# Fitting a nanobody to nitrosocyanin

The nanobody in this tutorial covers a patch of the bacterial protein nitrosocyanin where strands meet proline-rich loops, a surface that mixes polar side chains with hydrophobic ones. Nothing here was measured in a laboratory: both the structures and the effects on binding are computed.

Target sequence: MRRLVTMLPVALSLIATSIPSASAAEPAAMTVTMVNVEYEGTKMWLPGTITVPKGAKVTVKLVNNVPSEPAQHGFAIPAYNVQEVVNRGEPKTVEFTADKAGVFPISCQLHPAHVAGQLVVVP

Starting binder: EVQLLESGGGEVQPGGSLRLSCAASGFTISDYVTSWYRQAPGKQREWVSTIERDGRIFWAESVKGRFTISRDNAKNTLYLQMSSLRAEDTAVYYCAKYNWKYDDDDNGGGFYWGQGTLVTVKP

Folding the sequences together gives this model.
Amino acid sequence: MRRLVTMLPVALSLIATSIPSASAAEPAAMTVTMVNVEYEGTKMWLPGTITVPKGAKVTVKLVNNVPSEPAQHGFAIPAYNVQEVVNRGEPKTVEFTADKAGVFPISCQLHPAHVAGQLVVVP
Amino acid sequence: EVQLLESGGGEVQPGGSLRLSCAASGFTISDYVTSWYRQAPGKQREWVSTIERDGRIFWAESVKGRFTISRDNAKNTLYLQMSSLRAEDTAVYYCAKYNWKYDDDDNGGGFYWGQGTLVTVKP
Repeated sequence: MRRLVTMLPVALSLIATSIPSASAAEPAAMTVTMVNVEYEGTKMWLPGTITVPKGAKVTVKLVNNVPSEPAQHGFAIPAYNVQEVVNRGEPKTVEFTADKAGVFPISCQLHPAHVAGQLVVVP
Repeated sequence: EVQLLESGGGEVQPGGSLRLSCAASGFTISDYVTSWYRQAPGKQREWVSTIERDGRIFWAESVKGRFTISRDNAKNTLYLQMSSLRAEDTAVYYCAKYNWKYDDDDNGGGFYWGQGTLVTVKP
């Protein structure tokens, strides 16, 4: 009785796992919807505070839902030279790059009784 | 020091006309959002009209077609041309500056007010 032991060649398969290259870090791109509302006579943009990383490309969709007169309300971020007037039912978009870290007011440039919000830009 | 000095108020018959002036000092008027407001006896101060830095004009519905805001940059003066005056236009009229620049001496956001000028429309 002779058993032939056939040595099978073990082929080492080099499985090249392609790790997806991490893209170069792009500036954060952020879209926020802010709604101008009235509650018990008080007007405000909601959310009252938006927080973004420094260098973010920020798009803000502005919706004015205030039912009382006047039908026009402002959206202003003085530090970023952002200002717009938004008519009731006529949405607008503003864009800016958040290139300065800090806390900056968001306000209505038309109506002083309109409650101020904040832009927070985190380093 | 920022100052706003209103003038041109007085008594007028229904259907009459007045021009209000607001002499500004301590800032260049065309660099800021500037507005007229009014306060009737026993009422809250209400927005009348705004001229934006870019020259866009906004007005309350109650004054549309009767009141015209303008500015003279050479005189550093804001105007309100009032026509077709009615008894309900009787009020103290105020001019205001919106503080759009964050890092200047005025701090970003908020409003600076004049002392007001009285307009009386006879019944």

Residues are numbered sequentially along each chain, not by an antibody scheme. The binder's variable loops are CDR1, CDR2 and CDR3. Each round makes substitutions in the best design so far and is compared with it.

## CDR2 and CDR3 around the target's glutamines

Problem 1. In the binder's CDR2, Glu52 hydrogen-bonds to target Gln83 and Gln109. What follows from changing glutamate 52 to phenylalanine?

Solution. Predicted affinity falls. The ring rests against both glutamines and target Val85, while binder Tyr102 moves from target Pro105 to Asn81. The new packing probably does not repay the lost hydrogen bonds.

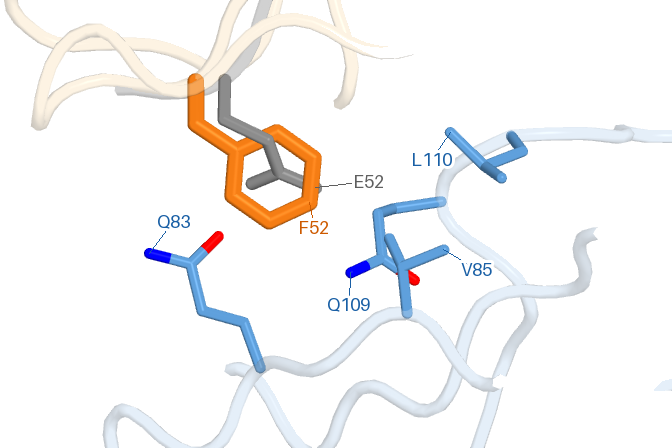
Glutamate 52 (gray) to phenylalanine (orange), with target Gln83, Val85, Gln109 and Leu110 in blue. The close-ups each come from a single predicted structure, whose polar contacts are dashed; the text counts only contacts that most of the models share.

Problem 2. Tyr98 in CDR3 lies against target Ala76, Pro78 and Gln109 and hydrogen-bonds to Ser107. How does tyrosine 98 to methionine fare?

Solution. It is predicted to destabilize the complex greatly, and no reliable binding arrangement emerges. Methionine is hydrophobic, but lacks the flat ring and hydroxyl that seem to suit this site.

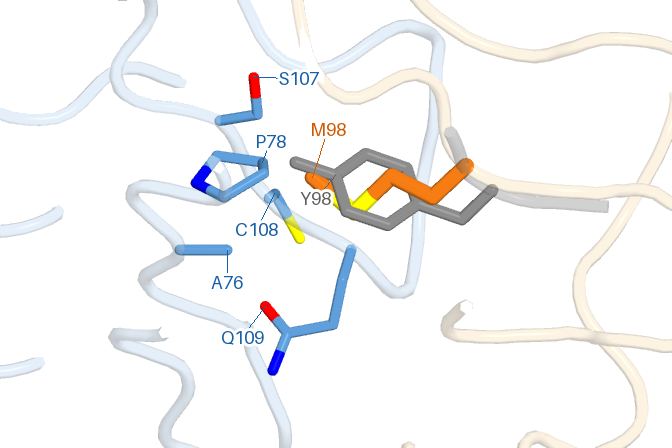
Tyrosine 98 to methionine, beside target Ala76, Pro78, Ser107 and Gln109.

Problem 3. Arg53 in CDR2 hydrogen-bonds to target Asn81 and Gln83. What does arginine 53 to glutamine do?

Solution. Predicted affinity rises, and Gln53 is carried forward. It keeps only the bond to Gln83, and binder Tyr102 leaves target Pro105, so the contacts do not explain the gain. A shorter, neutral side chain may cost less to hold in place.

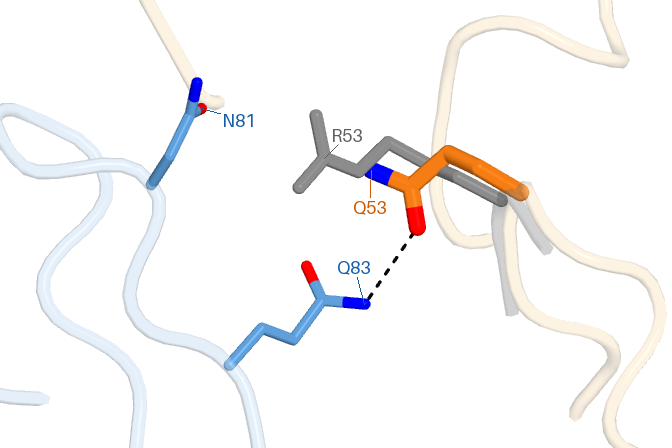
Arginine 53 to glutamine, with target Asn81 and Gln83.

## The salt bridge and the CDR3 aromatics

Problem 4. Binder Arg56, in CDR2, forms a salt bridge with target Glu84, close to the like-charged Lys92. In CDR3, Trp100 meets target Pro78 and Asn81, and Gly109 grazes target Pro78 and Ser107. What comes of arginine 56 to histidine, tryptophan 100 to isoleucine and glycine 109 to leucine?

Solution. The variant comes out far behind in the prediction, with its placement uncertain. Mostly uncharged histidine could lose the salt bridge, isoleucine offers less surface, and leucine might crowd the loop, but these effects cannot be separated.

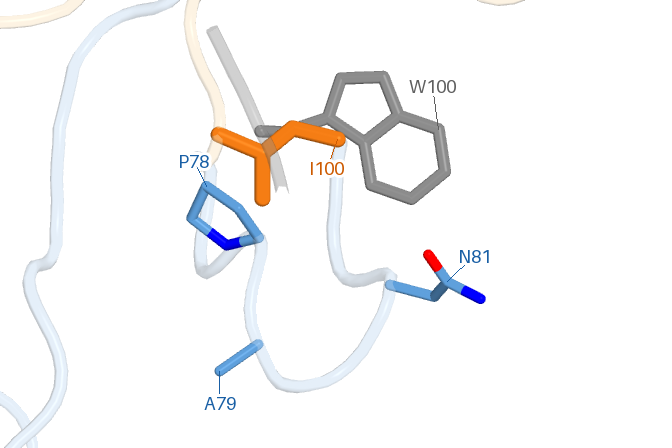
Tryptophan 100 to isoleucine, overlaid on the earlier design's pose, with target Pro78, Ala79 and Asn81.

Problem 5. Binder Tyr102 now touches target Ala79, while binder Arg56 and Tyr98 hold their contacts around target Glu84 and Pro78. What if the round combines arginine 56 to lysine, tyrosine 98 to glycine and tyrosine 102 to histidine?

Solution. Predicted affinity falls steeply. Lys56 and Gly98 find no lasting partner, and His102 meets target Asn81. The binder shifts, parting its Phe111 from target Gln109 and its Trp113 from target Pro112. Removing the Tyr98 ring is a plausible contributor.

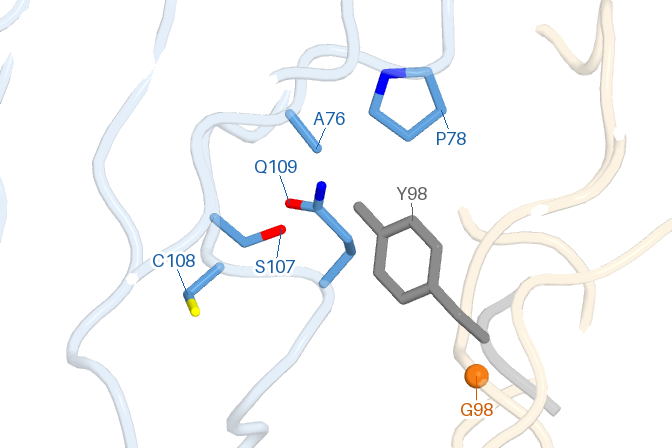
Tyrosine 98 to glycine, with target Ala76, Pro78, Ser107 and Gln109.

## Facing target Leu110

Problem 6. Thr50 in CDR2 sits against target Leu110. In CDR3, Asn107 and Gly108 brush target Pro105, and the glycine also skims Pro78. What is the effect of threonine 50 to isoleucine, asparagine 107 to tyrosine and glycine 108 to isoleucine?

Solution. The set is predicted to impair binding severely and yields no dependable structure. Every substitution adds bulk, so crowding or a distorted CDR3 could be responsible.

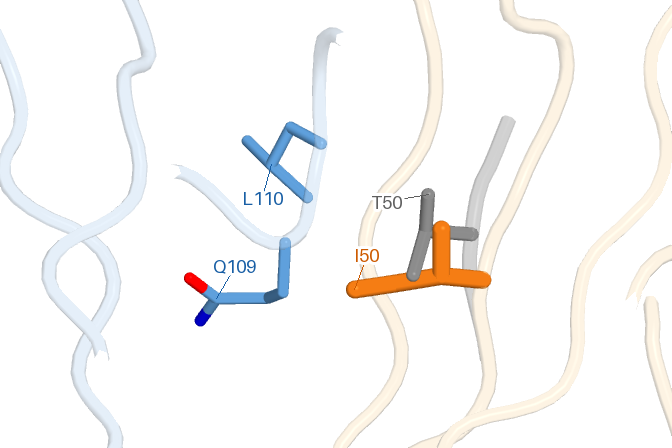
Threonine 50 to isoleucine, near target Gln109 and Leu110.

Problem 7. At that same contact with target Leu110, what about threonine 50 to arginine alone?

Solution. A large drop in predicted affinity follows, and the binder cannot be placed with confidence. A long, charged side chain probably fits poorly where compact threonine meets a hydrophobic leucine.

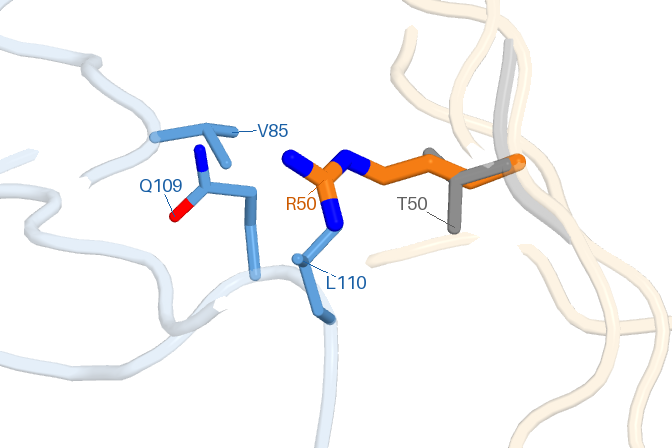
Threonine 50 to arginine, overlaid on the earlier design's pose, with target Val85, Gln109 and Leu110.

## Around target Pro78 and Gln109

Problem 8. Binder Glu52 bonds to the target's glutamines, Tyr98 covers the patch around target Pro78, and Gly108 lies at its edge. How does the design respond to glutamate 52 to alanine, tyrosine 98 to leucine and glycine 108 to valine?

Solution. These are predicted to destabilize the complex strongly, leaving no trustworthy contacts to inspect. Neither alanine nor leucine can supply the old side-chain hydrogen bonds, which may account for part of the loss.

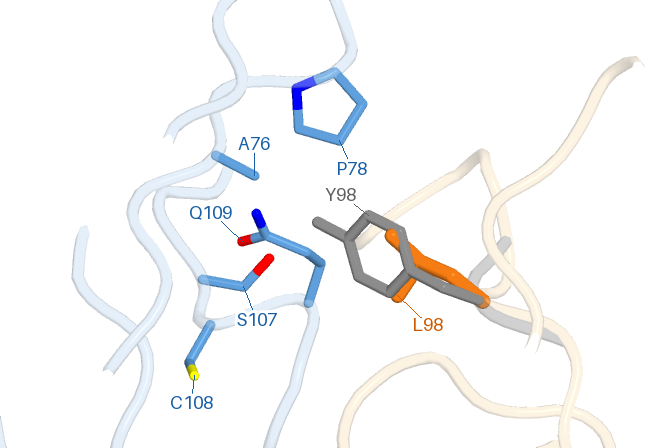
Tyrosine 98 to leucine, overlaid on the earlier design's pose, with target Ala76, Pro78, Ser107 and Gln109.

Problem 9. Binder Asn99 lightly touches target Pro78, which its neighbor Tyr98 also contacts. What happens when asparagine 99 to tyrosine joins glutamate 52 to leucine and tyrosine 98 to leucine?

Solution. The prediction puts this variant far behind, again without a settled arrangement. A tyrosine one position along apparently cannot stand in for Tyr98, at least in this combination.

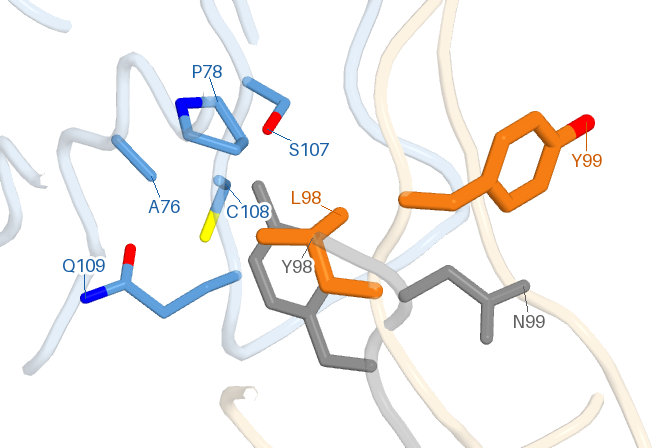
Tyrosine 98 to leucine and asparagine 99 to tyrosine, with target Ala76, Pro78, Ser107 and Gln109.

Problem 10. Binder Glu52, Tyr98 and Tyr102 reach target Gln83, Ser107 and Ala79, respectively, among other contacts. Where do glutamate 52 to leucine, tyrosine 98 to tryptophan and tyrosine 102 to glycine lead?

Solution. Predicted affinity falls sharply. Trp98 covers the tyrosine's patch and Leu52 touches target Gln83, both without the old hydrogen bonds, while Gly102 hardly reaches the target. New bonds from binder Trp100 to the target's Pro78 backbone, and from the binder's Gly108 backbone to target Ser107, seem not to compensate.

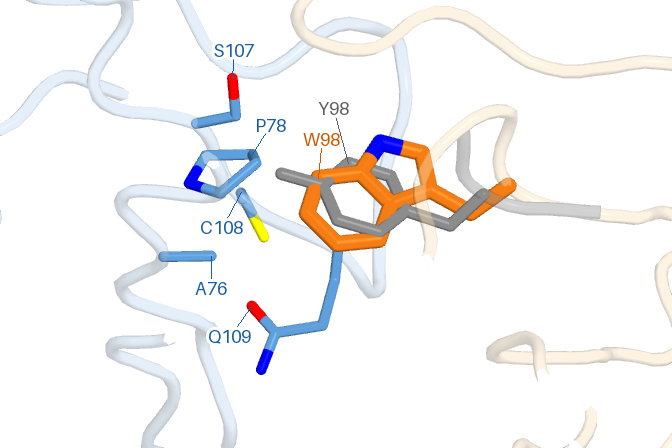
Tyrosine 98 to tryptophan, with target Ala76, Pro78, Ser107 and Gln109.

Problem 11. Ser35 in CDR1 makes only glancing contact with target Gln109. What does serine 35 to aspartate bring?

Solution. It is predicted to impair binding greatly, and the binder's position becomes uncertain. So faint a contact does not explain this, but a charge in a sheltered spot may be costly, since it gives up its surrounding water.

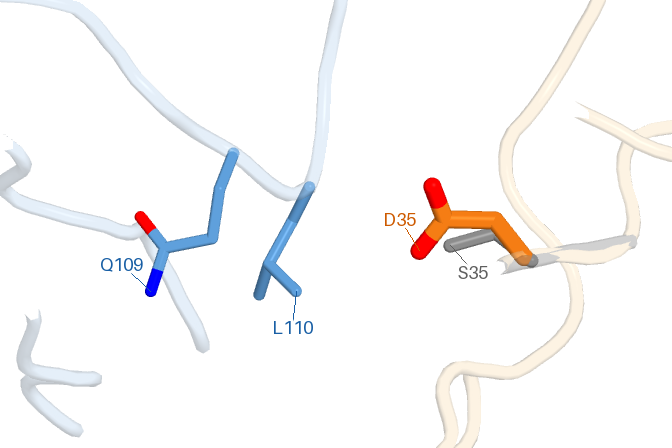
Serine 35 to aspartate, overlaid on the earlier design's pose, with target Gln109 and Leu110.

## Along target Asn81 and Gln83

Problem 12. Binder Tyr102 rests on target Ala79. How does tyrosine 102 to proline compare?

Solution. It comes out ahead in the prediction and joins Gln53 in the best design so far. Pro102 has no persistent contact with the target, so the benefit may be indirect, perhaps through a stiffer CDR3 backbone.

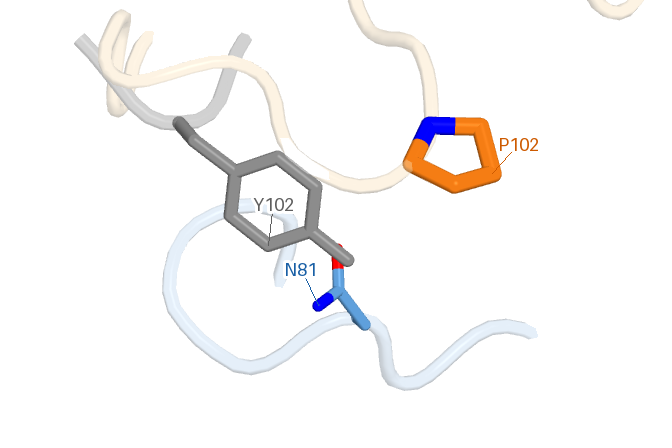
Tyrosine 102 to proline, with the old binder overlaid on the new pose, near target Asn81.

Problem 13. Val33 in CDR1 touches target Gln109, and binder Asn107 grazes target Pro105. Binder Trp100 lies on target Pro78 and Asn81, now also bonding to the Pro78 backbone. What results from valine 33 to asparagine, tryptophan 100 to tyrosine and asparagine 107 to threonine?

Solution. Together they are predicted to destabilize the complex. Asn33 bonds to target Gln83 as binder Gln53 loses its bond there, suggesting competition. Tyr100 contacts target Pro78, Asn81 and Gln83 without the backbone bond, and Thr107 has no steady partner.

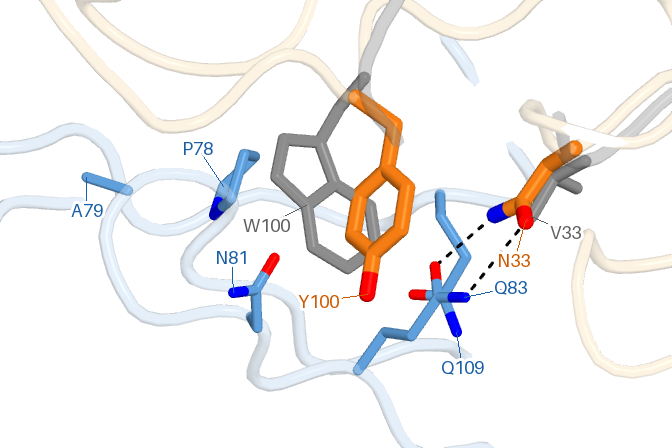
Tryptophan 100 to tyrosine and valine 33 to asparagine, with target Pro78, Asn81, Gln83 and Gln109.

Problem 14. Binder Glu52 still bonds to target Gln83 and Gln109. What does glutamate 52 to leucine do by itself?

Solution. Predicted affinity falls. Leu52 leans on target Gln83, and binder Phe111 gains contact with target Leu110. As with phenylalanine, trading hydrogen bonds for packing appears to carry a cost.

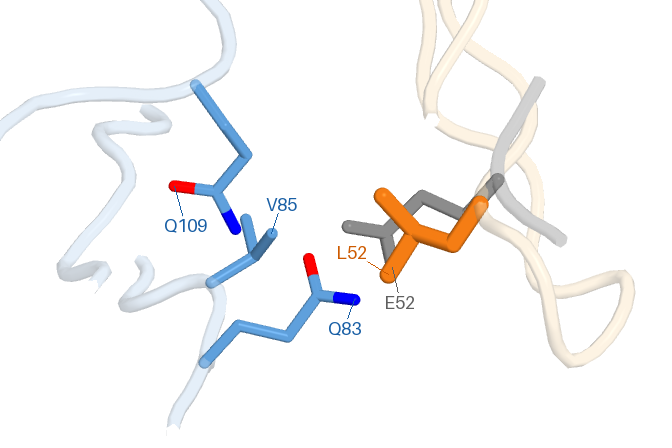
Glutamate 52 to leucine, with target Gln83, Val85 and Gln109.

Problem 15. Binder Glu52 and Gln53 both bond to target Gln83, and binder Trp100 to the target's Pro78 backbone. What about glutamate 52 to leucine, glutamine 53 to arginine and tryptophan 100 to isoleucine?

Solution. This variant comes out behind in the prediction. Leu52 meets target Val85, Arg53 bonds to target Asn81, and Ile100 touches target Pro78 and Gln83. Leu52 and Arg53 each trail in single comparisons, so isoleucine's share is unclear.

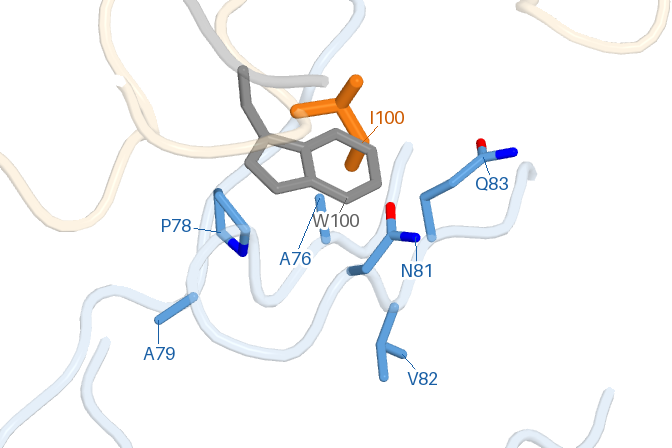
Tryptophan 100 to isoleucine, with target Pro78, Asn81 and Gln83.

Problem 16. Binder Gln53 bonds to target Gln83 and binder Tyr98 to target Ser107, while Pro102 has no regular partner. How do glutamine 53 to arginine, tyrosine 98 to methionine and proline 102 to glycine fare?

Solution. They are predicted to impair binding severely. Met98 keeps target Pro78 and Gln109 but loses Ala76 and Ser107. Arg53 switches to target Asn81, and Gly102 remains unengaged. The reduced contact at position 98 fits round 2, though the other substitutions may contribute.

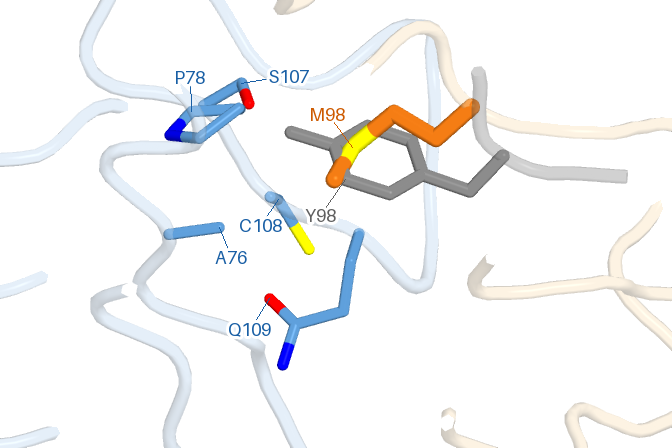
Tyrosine 98 to methionine, with target Ala76, Pro78, Ser107 and Gln109.

Problem 17. Binder Glu52 bonds to the target's glutamines, while Asp106 and Gly109 in CDR3 now make no lasting contact. What follows from glutamate 52 to leucine, aspartate 106 to glutamate and glycine 109 to glutamine?

Solution. The combination is predicted to stabilize the complex and is kept. Leu52 rests on target Gln83, the binder's new Gln109 reaches target Pro112, and binder Trp100 gains a hydrogen bond to target Asn81. Glu106 finds no steady partner. Since Leu52 alone lowers predicted affinity, the gain probably depends on one or both CDR3 substitutions.

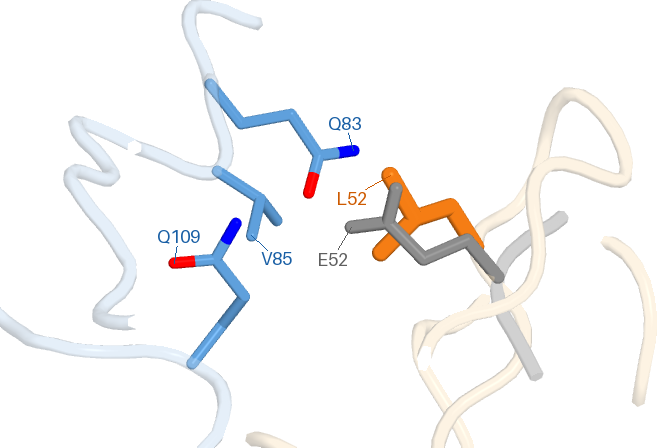
Glutamate 52 to leucine, beside target Gln83, Val85 and Gln109.

## The whole interface

The best design overall comes from round 17 and carries Leu52, Gln53, Pro102, Glu106 and Gln109. It comes out far ahead of the start in the prediction, with a confidently modelled interface.

Final binder: EVQLLESGGGEVQPGGSLRLSCAASGFTISDYVTSWYRQAPGKQREWVSTILQDGRIFWAESVKGRFTISRDNAKNTLYLQMSSLRAEDTAVYYCAKYNWKPDDDENGQGFYWGQGTLVTVKP

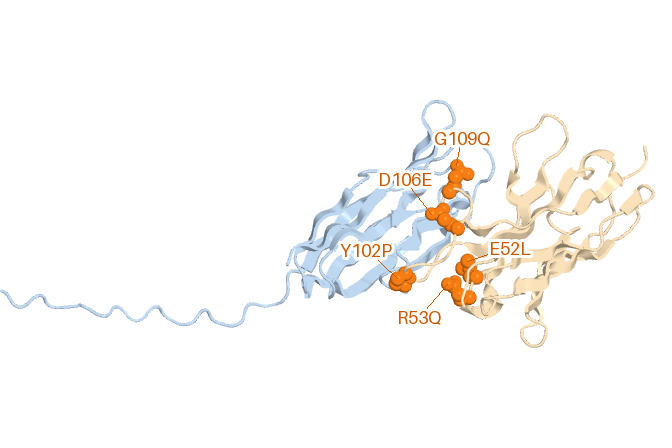
The final complex, with the target pale blue, the binder pale orange and side chains that differ from the start as orange spheres.

The predictions favor a binder with tyrosine at 98, its ring against target Ala76, Pro78 and Gln109 and its hydroxyl at Ser107. Every variant lacking it falls far behind, although only methionine is tried alone. Binder Trp100 over target Pro78 and Asn81, and binder Arg56 opposite target Glu84, also seem worth keeping, though they change only in combinations. The binder's Tyr37, Trp47, Phe111 and Trp113 line the target loop from Leu110 to Pro112, and its Phe58 covers target Val85; none of these aromatics is varied.

Elsewhere on the binder, the predictions prefer glutamine to arginine at 53 and proline to tyrosine at 102. At 52, hydrogen-bonding glutamate beats either lone hydrophobic replacement, and leucine comes out ahead only alongside Glu106 and Gln109. Near the target's Gln109 and Leu110, they favor small, neutral side chains at binder positions 35 and 50, and argue against aspartate at the first or arginine at the second.